User: The target is a response regulatory domain-containing protein from Verrucomicrobiota: MIQGNPTVSAPVKDAILLVDDEVPILEMYRSALSPHFEVSTASSVKDAQALLHTRSYKVVVADHMMPGGNGLSFLVRAREEYPGMARLLLTGYMKPEMMLRAVNEAAVFRYLLKPVPLADFIGAVKEAAKSVAN
The starting minibinder is: MSEEEKRRKVENLIYVIYRMGGFDRKRADELLKKGKYAELLREALELVKGFSDEEKKILLKVADAVERGEFNFIKVYRRAKQ

Backbone model:
């Protein structure tokens, strides 16, 4: 059953967007998630925004440190434009102010500190997808 | 700010902190159910990894603020830092 949709020709898997400028990381996470989800990847904020304009995602995972754009600022905007989508922030180092902004301004579902064990990453995305209505 | 909004802000912060390691999820859920937000934040912040002792000291001001009914965490943190 898909909530709010009386006629369903649904994808088998929920859609997830991964945003990270480090291509090997994107490839690793996409491969780990693809048995469970339909995964799109973007290597920049600009590309991620383009994807969000073309289709819906249940979950977005954004790396904080990217050239040409701040992942947290991207998620703050995503909260405003796509409030039904769960947001995860992934970071290699955390300043307390950034953690508090992620909670306070972006209302992230999870804040993940690299290195994240692969099983924990998959679990977090699954929990986030479940948190979205249906 | 409603009580439900306050609870949700504390919950979001705690779930972020628990993924940084060192904090007992069962304990967190127990304190949230009892509405013991300041106690929960203090315990989580004492155990959190990845922050310096000075950073943790400033973050504990967030727990002090929650005890006083202030839930704008970033405003409290910035005030305490400078």
Where do they meet?

Advisor: The site spans the target's helix from Pro96 to Glu105, the strand from Arg110 to Leu113, and adjoining loops. The binder covers it with helices 1, 4 and 5 and loop residue Phe51. All structures and outcomes here are predictions, with no measured affinities behind them.

User: What does Leu13Phe do to the binder?

Advisor: It scores about level with the start, which remains the running best. In helix 1, leucine touches the target's Leu100 and Val103, while phenylalanine touches Met99 and Leu100. One hydrophobic contact seems to substitute for another.

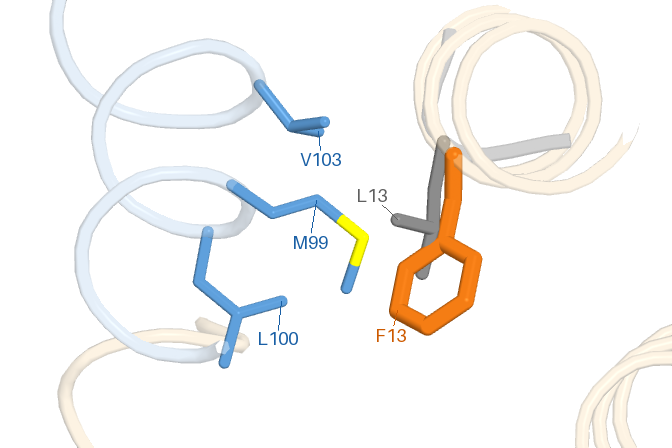
Leu13Phe by the target's Met99, Leu100 and Val103, with the old side chain gray, the new one orange and target residues blue. Throughout, dashed lines are the polar contacts of just the one model drawn; the text counts only contacts that most of the models share.

User: And Asn12Phe + Glu55Leu?

Advisor: Predicted affinity is lower. Asn12 in helix 1 only grazes the target's Val103, and Glu55 in helix 4 rests against its Pro96. With both made hydrophobic, the binder has no reliable placement, and neither edit can be blamed individually.

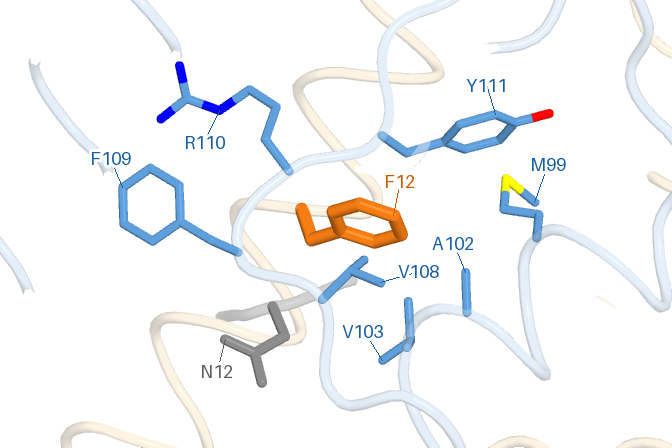
Asn12Phe near the target's Val103, Phe109, Arg110 and Tyr111.

User: What about Glu55Leu + Val62Lys?

Advisor: This variant scores below the start. Besides removing the glutamate, it puts a charge on helix 4 where Val62 brushes the target's Leu100. Its position on the target is uncertain, and either edit could be responsible.

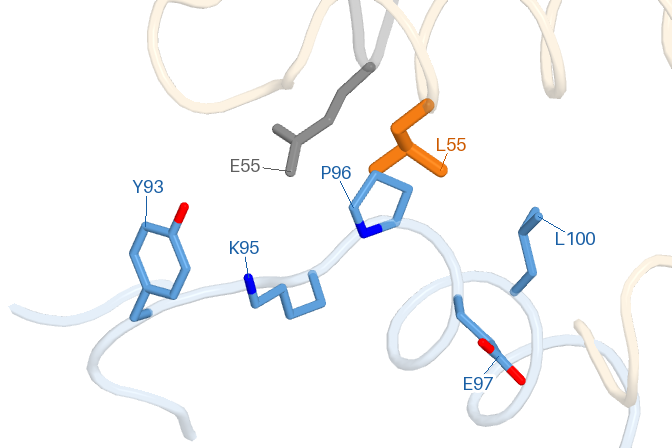
Glu55Leu near the target's Lys95 and Pro96, with the variant overlaid on the earlier design's pose.

User: And Glu55Ile alone?

Advisor: It is predicted to be harmful, leaving no dependable binding arrangement. Although Glu55 lies against the target's nonpolar Pro96, a hydrophobic replacement does not serve. Its charge may suit the neighboring target residue, Lys95.

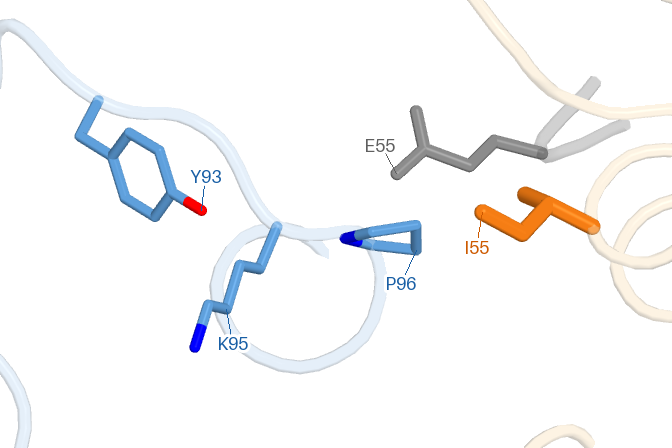
Glu55Ile beside the target's Tyr93, Lys95 and Pro96.

User: How does Ile58Gly fare?

Advisor: It scores far above the start and becomes the running best. Neither residue at this helix 4 position steadily touches the target, so the effect looks indirect, perhaps through the binder's own packing. The binder shifts: Arg8 reaches the target's Phe109, and Lys9 meets Val103 and hydrogen bonds to its backbone. Leu13 and Val16 leave Val103, and Arg19 leaves Arg110.

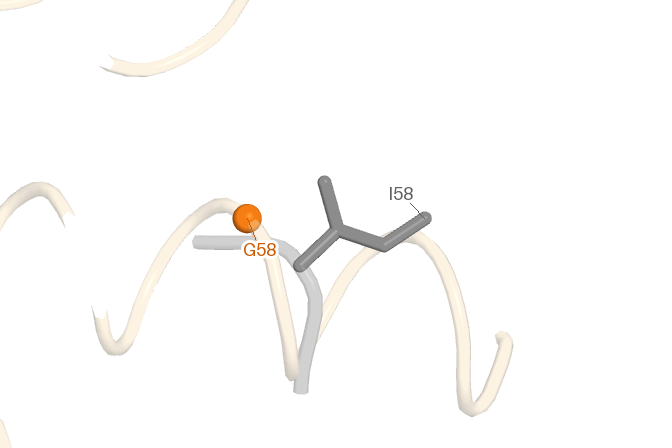
Ile58Gly, with no target residue near enough to draw.

User: What comes of Glu55Leu + Asn72His?

Advisor: The pair underperforms badly in silico, with no trustworthy pose. In the running best, Glu55 forms a salt bridge with the target's Lys95, which leucine cannot do. Loop residue Asn72 only skims the target's Asn104, but its replacement may also contribute.

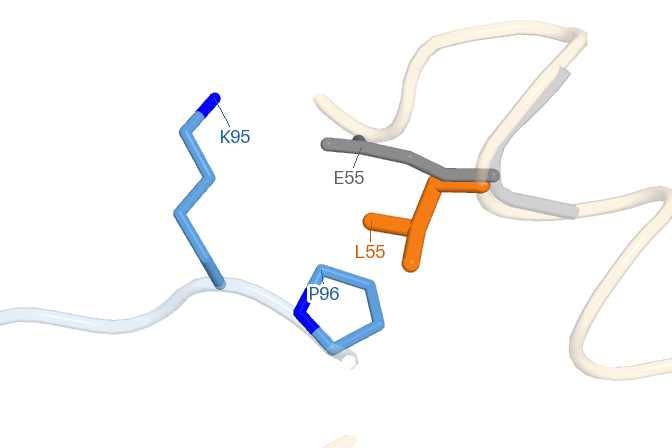
Glu55Leu near the target's Lys95 and Pro96, with the variant superimposed on the earlier design's pose.

User: What about Phe51Leu?

Advisor: Predicted affinity is essentially unchanged, so Phe51 stays. The ring touches the target's Met94 and Pro96, while leucine reaches only Pro96, and the binder's Lys9 loses its hydrogen bond. A smaller hydrophobic group appears adequate in this loop.

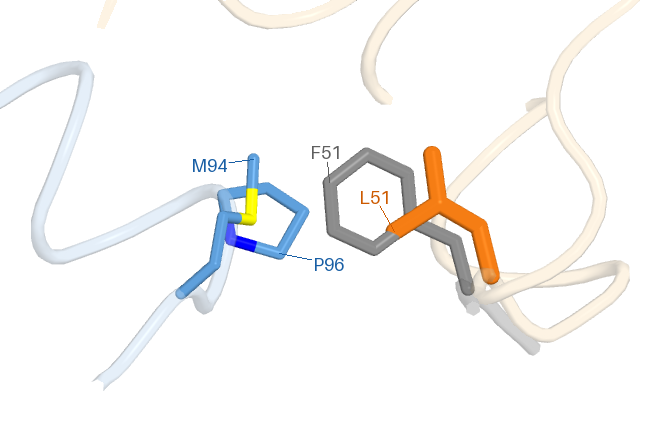
Phe51Leu beside the target's Met94 and Pro96.

User: And Phe73Ala?

Advisor: The binder is far less likely to bind, by the model. Phe73 in helix 5 covers the target's Leu100 and Val103, and its backbone hydrogen bonds to Asn104. Alanine probably leaves that hydrophobic patch uncovered, and no convincing pose emerges.

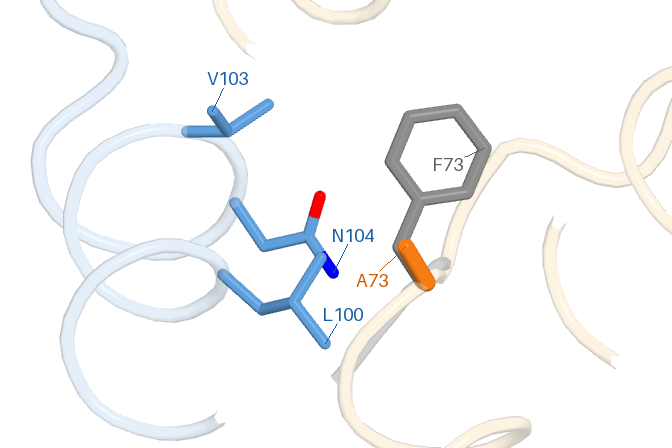
Phe73Ala facing the target's Leu100, Val103 and Asn104.

User: How does Phe73Leu compare with the running best?

Advisor: It scores far below it. Leucine keeps the target's Leu100 and the backbone bond to Asn104 but misses Val103, and the binder's Lys9 loses its bond to Val103. Both replacements suggest that this position needs the ring's size and reach.

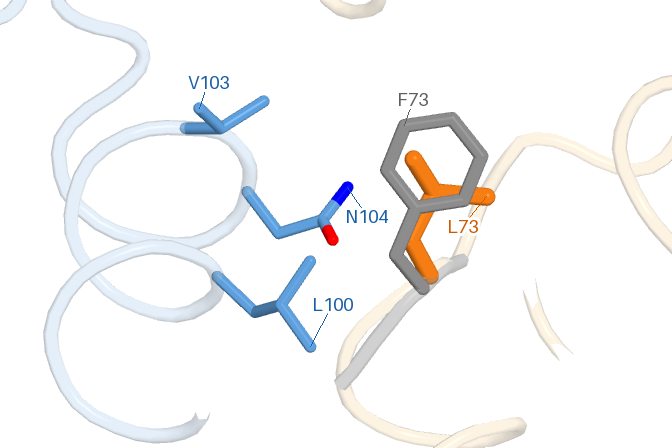
Phe73Leu facing the target's Leu100, Val103 and Asn104.

User: What does Phe51Lys do?

Advisor: It lowers predicted affinity. Lysine keeps the target's Pro96 but loses Met94, as does the binder's Val16. Since leucine also gives up Met94 without harm, the likelier problem is a positive charge beside a nonpolar patch and the target's Lys95.

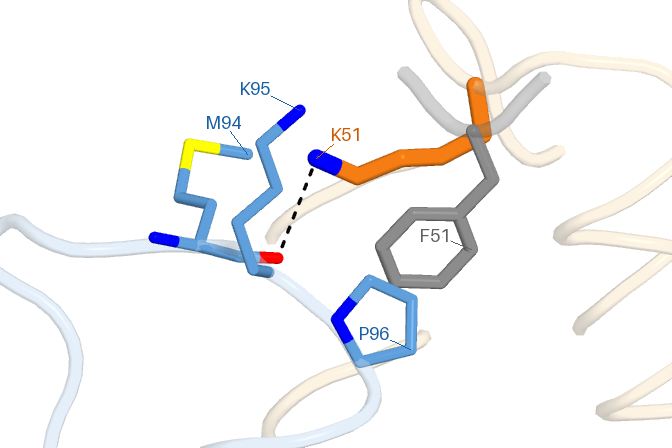
Phe51Lys near the target's Met94, Lys95 and Pro96.

User: And Val16Tyr?

Advisor: This variant outperforms the running best in silico and replaces it. Valine in helix 1 touches the target's Met94, Met99 and Tyr111. Tyrosine keeps these, adds Pro96 and hydrogen bonds to the Met94 backbone, although the binder's Phe51 loses Met94. A ring with a polar tip seems to suit a hydrophobic hollow edged by exposed backbone.

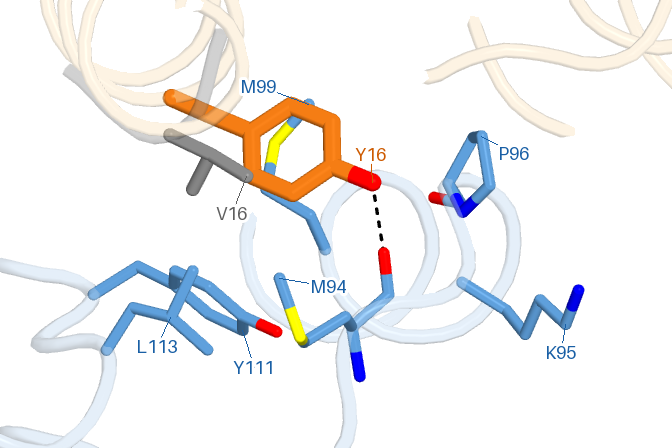
Val16Tyr among the target's Met94, Pro96, Met99 and Tyr111.

User: What happens with Glu55Gly?

Advisor: Predicted affinity is much lower, and the binder's placement becomes unclear. Glycine offers no side chain for the salt bridge with the target's Lys95 or for contact with Pro96, and it may loosen helix 4.

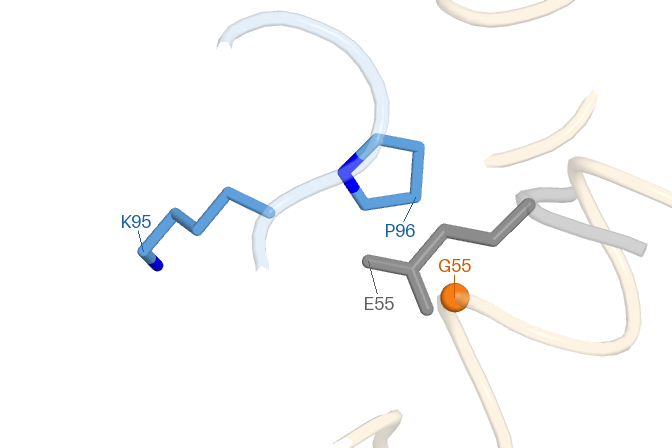
Glu55Gly near the target's Lys95 and Pro96.

User: What about Ile74Lys?

Advisor: It is predicted to be very harmful. In helix 5, isoleucine lies against the target's Glu97, Leu100, Arg101 and Asn104. Lysine keeps the backbone bond to Asn104 and gains a salt bridge with Glu105, but gives up that packing, while the binder's Arg78 loses its bridge to Glu97. The new ion pair apparently cannot repay those losses.

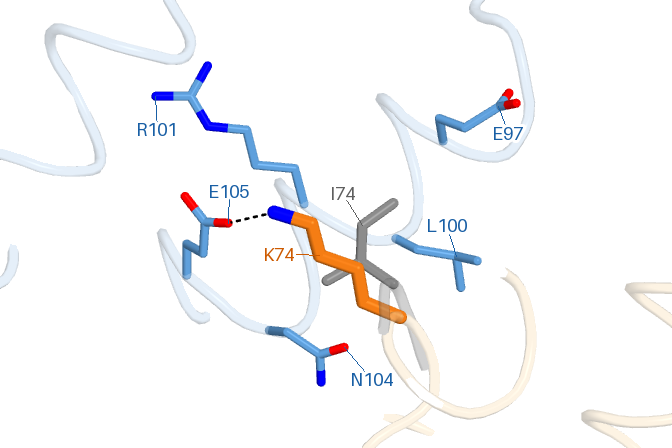
Ile74Lys by the target's Glu97, Leu100, Arg101, Asn104 and Glu105.

User: And Leu59Trp + Ile74Leu?

Advisor: Together they score above the running best and are carried forward. In helix 4, Leu59 touches only the target's Pro96 by now, whereas tryptophan also covers Met99 and Leu100 and hydrogen bonds to the Pro96 backbone. Leu74 keeps isoleucine's contacts and adds Glu105. The binder's Tyr15 also engages the target's Tyr111 to Leu113, though some contacts elsewhere lapse, including Phe73 with Leu100. Fuller coverage may explain the gain, but neither edit is tested alone.

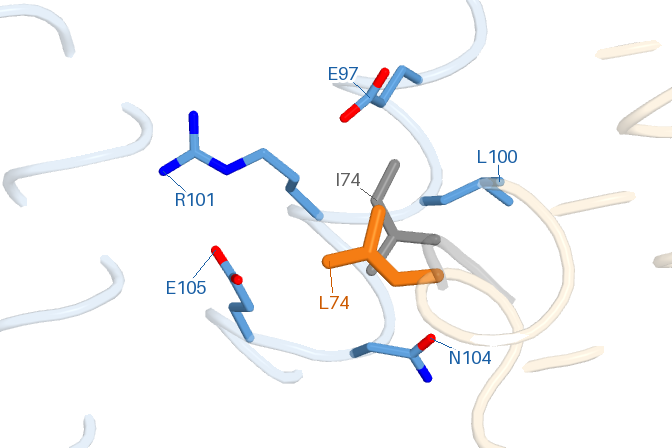
Ile74Leu by the target's Glu97, Leu100, Arg101, Asn104 and Glu105.

User: How about Asn12Trp + Tyr77Phe?

Advisor: The pair scores far below the running best, without a settled pose. Asn12 now hydrogen bonds to the backbone of the target's Phe109 and Tyr111, a role tryptophan is unlikely to fill. Tyr77 in helix 5, against the target's Glu97 and Leu100, loses its hydroxyl. Either change could matter.

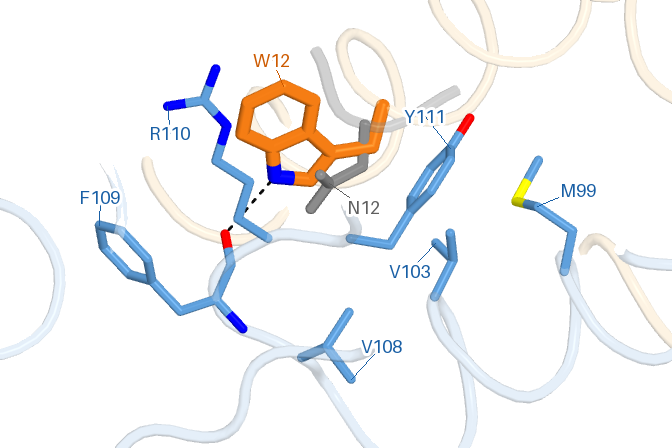
Asn12Trp near the target's Phe109, Arg110 and Tyr111.

User: What does Tyr16Val + Glu55Ala give?

Advisor: A design much less likely to bind, by the model. Valine retains the target's Met99 and Tyr111 but loses Pro96 and the Met94 backbone bond. Alanine still touches Pro96, while the binder's Tyr15 and Arg19 lose contacts with Leu113. This fits the earlier preference for tyrosine, though alanine may share the cost.

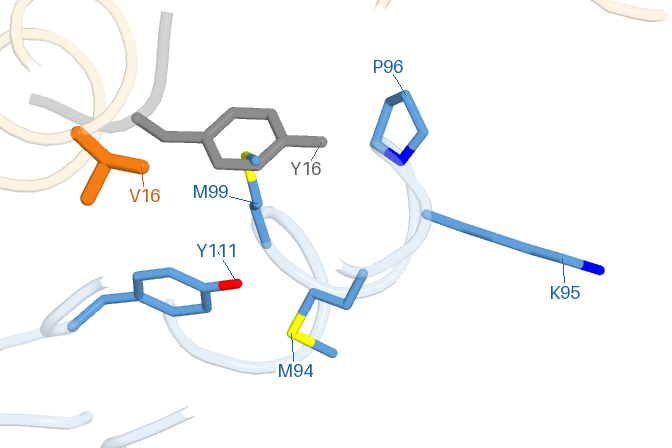
Tyr16Val among the target's Met94, Pro96, Met99 and Tyr111.

User: And Tyr77Met?

Advisor: It underperforms severely in silico, and no pose is well supported. Tyrosine lays a broad, rigid ring against the target's Glu97 and Leu100, which flexible methionine may be unable to replace.

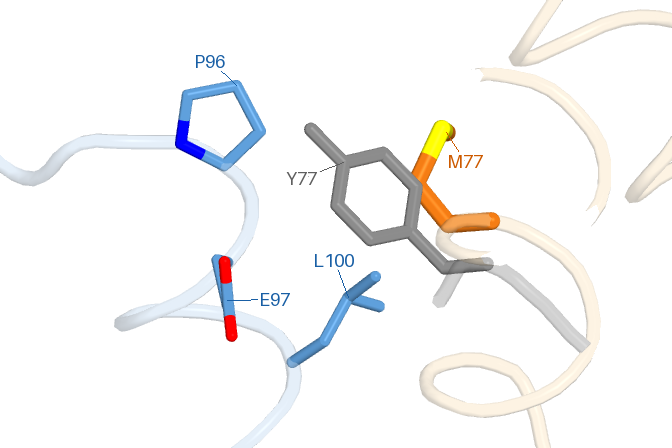
Tyr77Met beside the target's Pro96, Glu97 and Leu100.

User: What about Leu74Phe?

Advisor: Predicted affinity is far lower, with no reliable placement. Leucine nestles among the target's Glu97, Leu100, Arg101, Asn104 and Glu105. A ring may be too bulky there, so hydrophobicity alone seems insufficient.

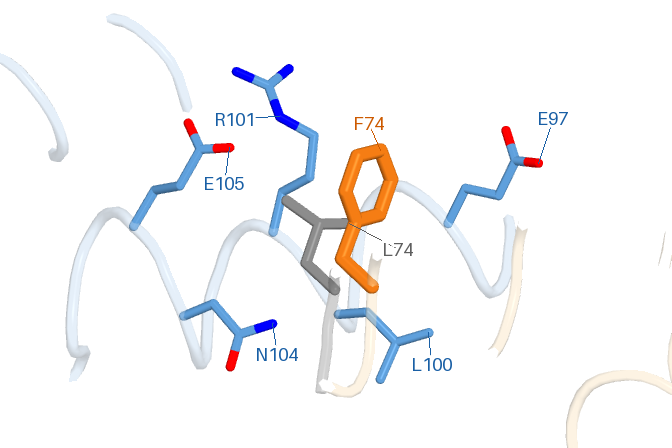
Leu74Phe by the target's Glu97, Leu100, Arg101, Asn104 and Glu105.

User: Which design is best overall?

Advisor: The one with Val16Tyr + Ile58Gly + Leu59Trp + Ile74Leu, which scores far above the start and has a confidently predicted interface: MSEEEKRRKVENLIYYIYRMGGFDRKRADELLKKGKYAELLREALELVKGFSDEEKKGWLKVADAVERGEFNFLKVYRRAKQ

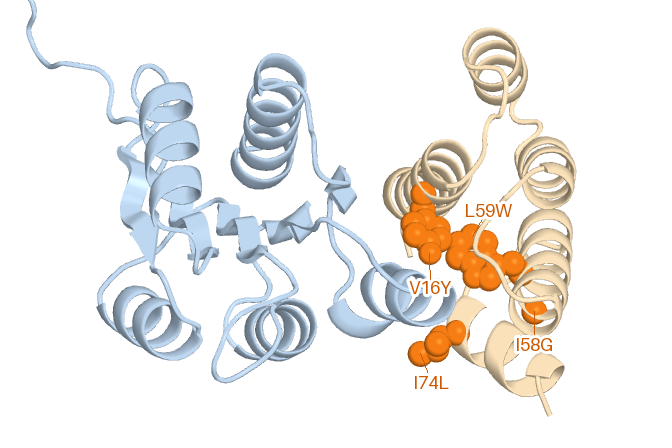
The final complex, with the target pale blue, the binder pale orange and side chains that differ from the start as orange spheres.

User: What does this target want from a binder?

Advisor: The predictions favor covering the target's Pro96, Met99, Leu100 and Val103 while hydrogen bonding to nearby backbone. On the binder, that means tyrosine at 16, phenylalanine at 73, tyrosine at 77 and a hydrophobic residue at 51. Tryptophan at 59 and leucine at 74 are favored as a pair, and glycine at 58 appears to help indirectly.

Around this core, the binder's Asn12, Tyr15 and Arg19 bond to the backbone from the target's Phe109 to Leu113. Arg78 and Lys81 pair with the target's Glu97, and the backbone at 71, 73 and 74 holds its Asn104.

The predictions also favor keeping Glu55: every variant replacing it scores lower, even when it has no salt bridge to lose, so its contacts do not fully explain its value. They argue against lysine at 51 or 74, a ring at 74, and losing the ring at 73 or 77.